The target was an ACT domain-containing protein from Verrucomicrobiota.

Target sequence: MTVTEDVSKRRDFVRQFSVMMPNRVGAFSSLSNLLSRREIDVIGLSVQDSRDATVARLIVNDPDGAEELFMEQGIAYTLSELLVVKMKECGDLKKCLNKLYEAETNLDYAFSLMVQHQGHALLALFLEDCEFGASILNRAGLTVVYEDELLR

Starting minibinder sequence: SDAFNELVRLAEEHGDLAVVANGLSLALFLGDGEEIEFEFDEDTSVTISLDSERGRPRIRIRR

Every structure and every change in binding described here was predicted by computation, and none was measured.

The first trial changed leucine 50 to phenylalanine, in the binder's second strand, and predicted affinity fell. Neither the starting design nor this variant could be placed reliably on the target, so there were no contacts to explain why the aromatic ring fared worse. The starting design remained the running best.

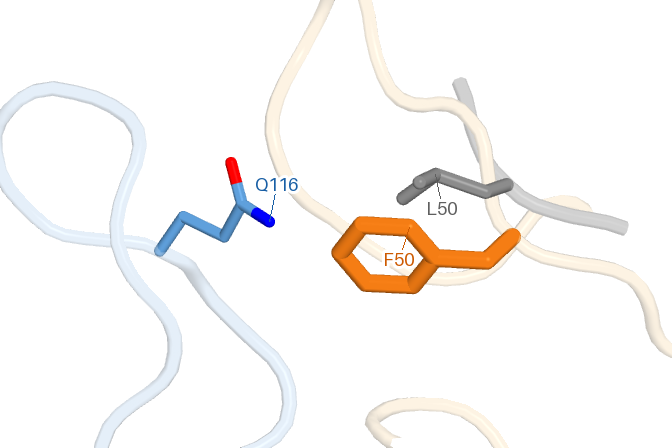
Leucine 50 to phenylalanine, with the old side chain in gray, the new one in orange and target Gln116 in blue. Here and below, any dashes link polar atoms that lie close in one sampled model; some don't hold up in repeat predictions, and the text doesn't count them.

Trial two swapped serine 25 to valine, in the binder's second helix, and this was predicted to be deleterious. A small polar side chain had become a branched, nonpolar one, but with the binding geometry uncertain before and after, the cause stayed unclear. The swap was dropped.

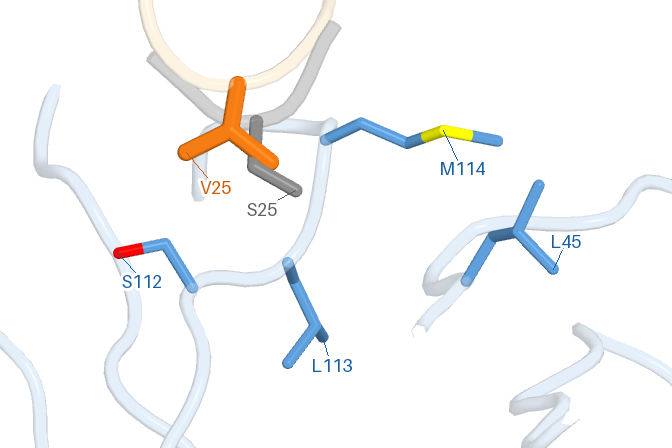
Serine 25 to valine, shown with target Leu45, Ser112, Leu113 and Met114.

In the binder's first helix, trial three took asparagine 5 to histidine. Predicted affinity was lower again. The binder still had no dependable position from which to read a reason, and asparagine stayed.

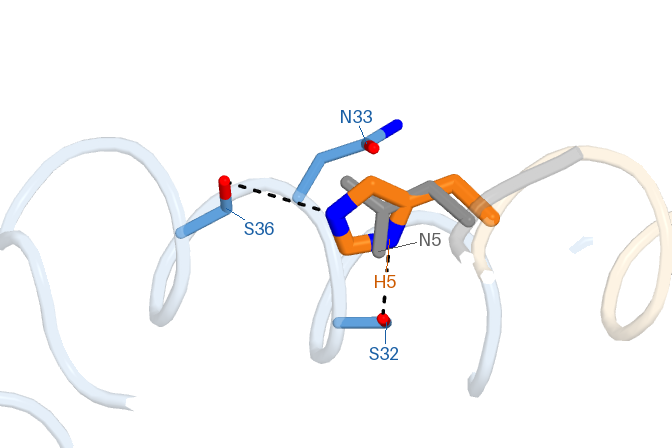
Asparagine 5 to histidine, beside target Ser32, Asn33 and Ser36.

Trial four changed serine 25 to tryptophan, and predicted affinity rose. Where the serine design had no settled position, this one docked with its new indole ring against target Ser112 and Met114. A broad aromatic face pairs well with methionine's flexible, nonpolar side chain, which may have helped to seat the second helix. The tryptophan design became the running best.

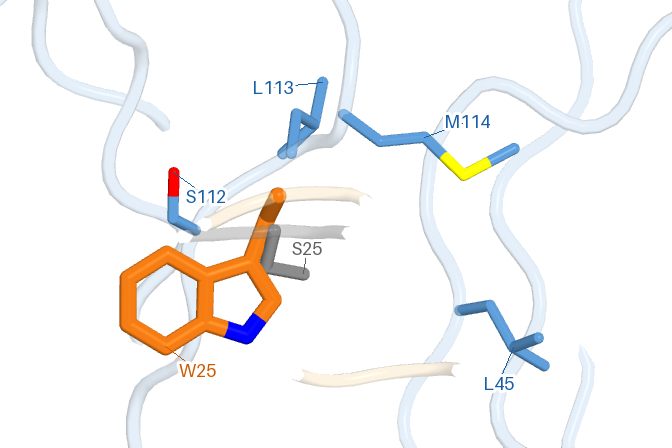
Serine 25 to tryptophan, with target Leu45 and Ser112 through Met114.

Trial five swapped asparagine 5 to glutamate, and predicted affinity fell sharply. In the running best, the binder's Asn5 formed hydrogen bonds with Ser32 and Ser36 on a target helix, whereas the variant had no reliable docking. An amide can both donate and accept hydrogen bonds, while glutamate is longer, charged and only accepts, so it probably matched those serines less well. Asparagine was retained.

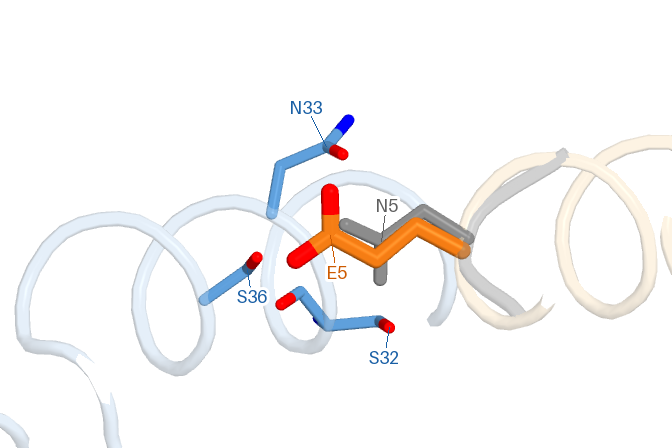
Asparagine 5 to glutamate, with the variant overlaid on the earlier design's pose near target Ser32, Asn33 and Ser36.

At the binder's amino terminus, trial six changed serine 1 to aspartate. This was predicted to be strongly deleterious. The serine had only grazed target Ser36, yet with aspartate the complex was no longer well defined. The added negative charge may have been unwelcome, but so slight a contact did not explain so large a loss. The running best stood.

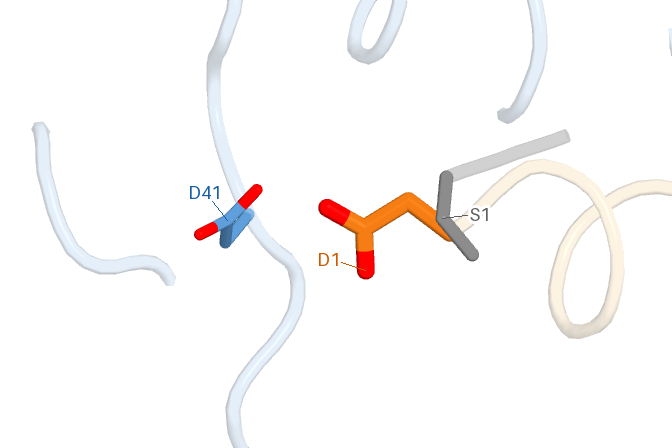
Serine 1 to aspartate, shown with target Asp41.

Trial seven took leucine 28 to lysine, in the binder's second helix, and the modelled interface deteriorated severely. The leucine had nestled against target Met114, Val115 and Gln116, with a backbone hydrogen bond to that glutamine. With lysine, no trustworthy arrangement remained. Bringing a charge against a largely nonpolar patch was a likely cost, and the swap was discarded.

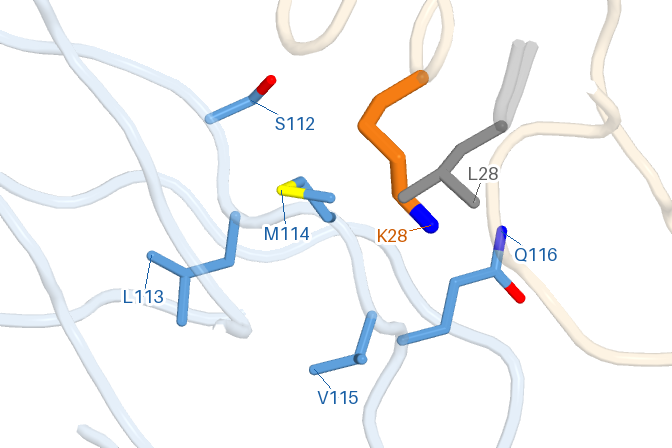
Leucine 28 to lysine, alongside the target stretch from Ser112 to Gln116.

Trial eight, arginine 9 to glutamine in the binder's first helix, was predicted to be neutral. Arginine had just brushed target Ser29, and glutamine rested more fully against it. Apparently the closer contact and the loss of positive charge made little net difference. The running best kept its arginine.

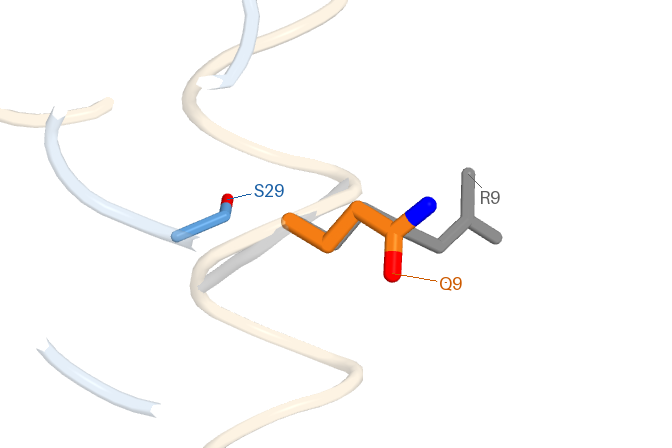
Arginine 9 to glutamine, next to target Ser29.

In trial nine the swap was glycine 23 to leucine, and predicted affinity was higher. Neither residue, in the binder's second helix, made a lasting contact with the target, so the interface offered no direct explanation. Leucine favors a helix much more than glycine does, and it may have steadied the binder's own fold. Leu23 joined Trp25 in the running best.

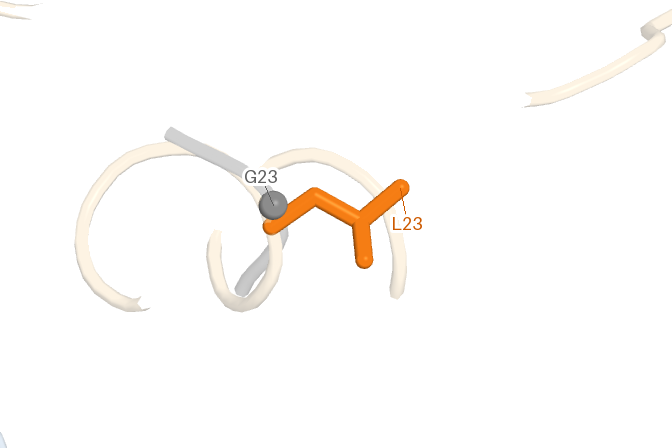
Glycine 23 to leucine, with no target residue near enough to be drawn.

Trial ten changed leucine 17 to isoleucine, early in the same helix. Predicted affinity fell steeply. Leucine had lain against target Phe28 and Val47, while the isoleucine variant could not be positioned with confidence. The two side chains are equal in size and similarly hydrophobic, but isoleucine branches closer to the backbone, which suggested that shape mattered at this patch. Leucine stayed.

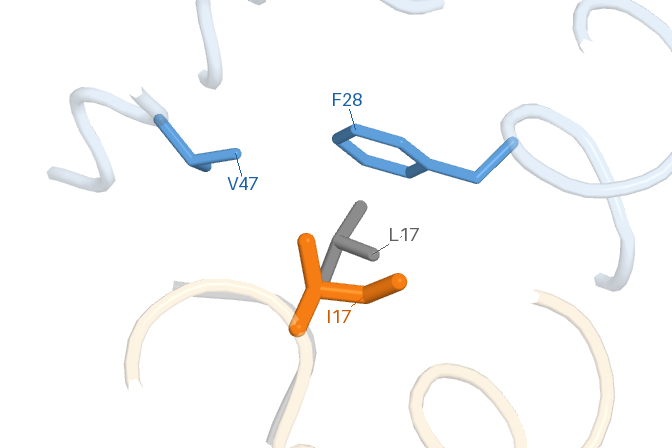
Leucine 17 to isoleucine, with target Phe28 and Val47.

Trial eleven swapped leucine 28 to phenylalanine, and predicted affinity was far lower. Leucine's packing along target Met114 to Gln116, and its backbone hydrogen bond, gave way to an uncertain docking. Since a nonpolar ring had now fared badly as well as lysine, charge could not be the whole story, and the site seemed to prefer leucine's size and shape. The swap was not kept.

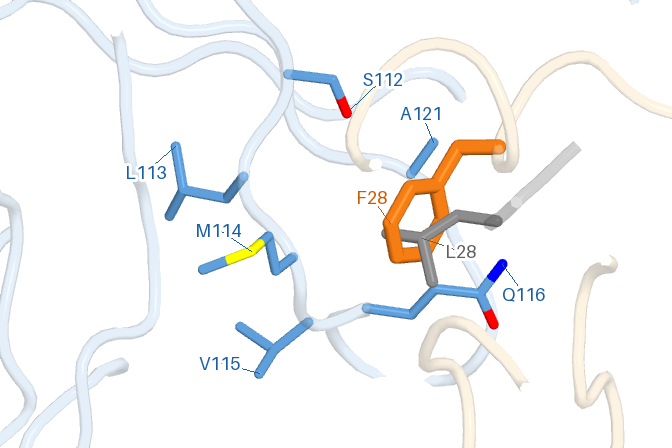
Leucine 28 to phenylalanine, with target Ser112 through Gln116 and Ala121.

One helical turn earlier, trial twelve changed leucine 24 to phenylalanine. The modelled interface deteriorated badly. This leucine had leaned on target Met114, and its replacement left the binder without a clear placement. Aromatic rings often suit methionine, but here there may have been too little room for a larger, rigid group. The running best was unchanged.

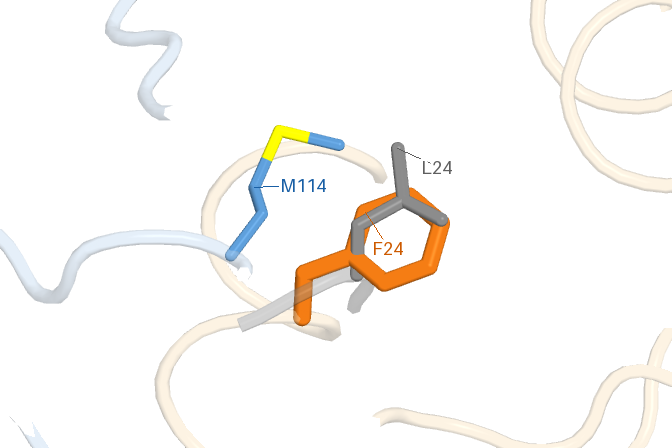
Leucine 24 to phenylalanine, beside target Met114.

Trial thirteen took tryptophan 25 to histidine, a swap predicted to be highly deleterious. The indole had rested on target Ser112 and Met114, and with histidine no reliable complex emerged. The smaller, more polar ring perhaps still took up space at the interface without supplying enough nonpolar packing in return. Tryptophan remained in the running best.

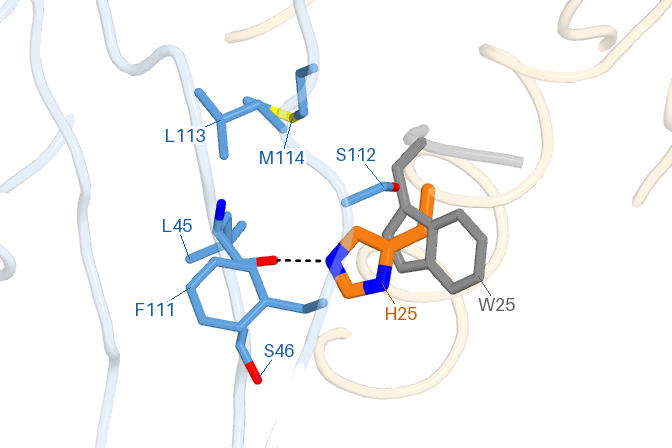
Tryptophan 25 to histidine, with target Leu45, Ser46 and Phe111 through Met114.

Trial fourteen took tryptophan 25 to glycine, and predicted affinity rose sharply. The ring's packing against target Ser112 and Met114 was replaced by a backbone hydrogen bond to Ser112. Contacts also appeared elsewhere: binder Glu12 met target Val25, binder Phe29 met target Met87, and binder Leu50 met target Gln116.

One reading was that removing the side chain let the helix settle closer to the target. On that view, serine, valine and histidine got in the way while offering little, tryptophan partly paid for its bulk through packing, and glycine avoided the obstruction. Gly25 was carried forward with Leu23.

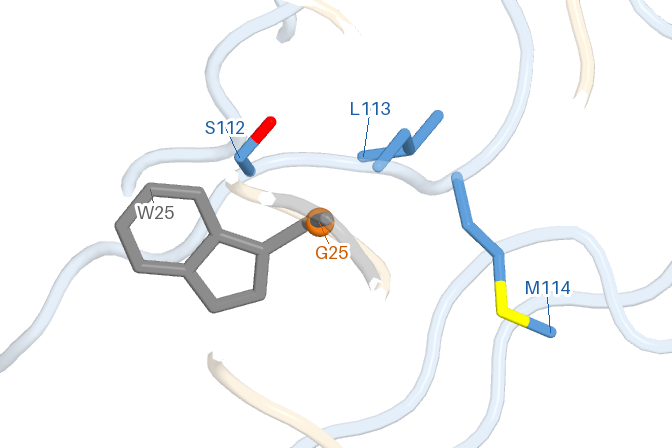
Tryptophan 25 to glycine, next to target Ser112, Leu113 and Met114.

In the binder's third strand, trial fifteen changed glycine 55 to proline. Predicted affinity was much lower. The glycine's backbone had been hydrogen-bonded to the backbone of target Gln116, and the proline variant had no dependable binding position. Proline lacks an amide hydrogen and restricts the shape of the chain, and either property could have upset that pairing. Glycine was retained.

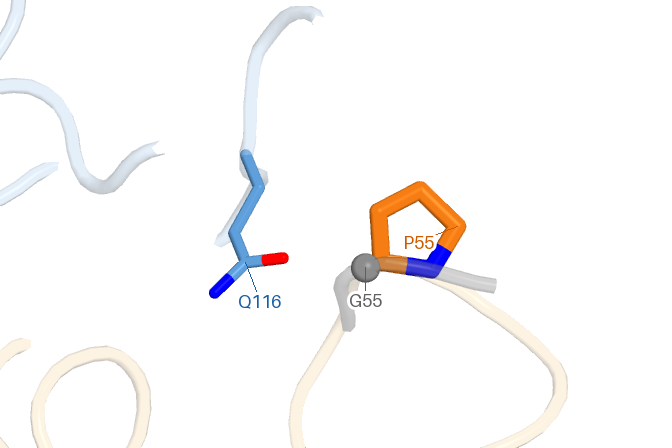
Glycine 55 to proline, shown with target Gln116.

Trial sixteen swapped phenylalanine 38 to histidine, in the binder's first strand, and this was predicted to be beneficial. Neither ring touched the target consistently, so the contacts left the gain unexplained, although an effect within the binder itself was possible. His38 entered the running best.

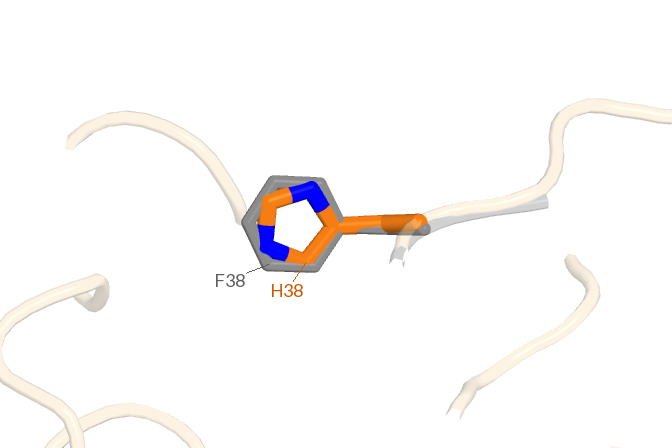
Phenylalanine 38 to histidine, with no target residue close enough to appear.

That design was the best overall. It differed from the start by glycine 23 to leucine, serine 25 to glycine and phenylalanine 38 to histidine. Its predicted affinity was far higher than the starting design's, and its interface was modelled with confidence.

Final sequence: SDAFNELVRLAEEHGDLAVVANLLGLALFLGDGEEIEHEFDEDTSVTISLDSERGRPRIRIRR

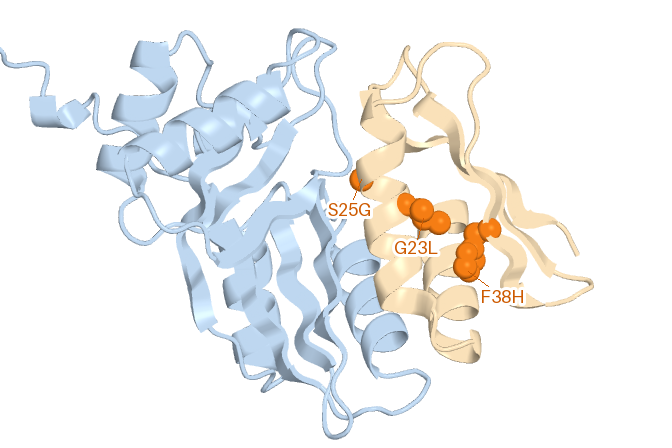
The final complex, with the target in pale blue, the binder in pale orange and the side chains that differ from the start as orange spheres.

So what did this target want from a binder? The predictions favored a closely fitted, mostly nonpolar second helix. Binder Leu17 lay against target Phe28 and Val47, binder Leu24 against target Met114, and binder Leu28 along target Met114 to Gln116, and at each position leucine did far better than the replacements tried. At binder position 25 they favored glycine, with its backbone hydrogen bond to target Ser112, well ahead of tryptophan. The binder's Ala18, Ala21 and Phe29 completed this face, meeting the target at Val47, at Leu45, and at Met87 and Ala121, respectively, though none of them was varied.

On either side of that helix, the predictions favored keeping specific hydrogen bonds: an asparagine at binder position 5 for target Ser32 and Ser36, and a glycine at 55 for the backbone of target Gln116. Leucine at binder position 50 also touched that glutamine. Other contacts were modelled but untested. Binder Glu12 hydrogen-bonded to the target backbone from Gly26 to Ser29, binder Arg56 formed a salt bridge with target Asp41, and the binder's Phe4, Val8 and Pro57 added nonpolar packing. Away from the interface, leucine at 23 and histidine at 38 were preferred.

The predictions argued against aromatic rings in place of the binder's leucines at 24, 28 and 50, isoleucine at 17, and serine, valine or histidine at 25. They also disfavored histidine at 5, proline at 55, a negative charge at 1 or 5, and a positive one at 28. Fit appeared to count for more than bulk, and the one large predicted gain from a single swap came from taking a side chain away.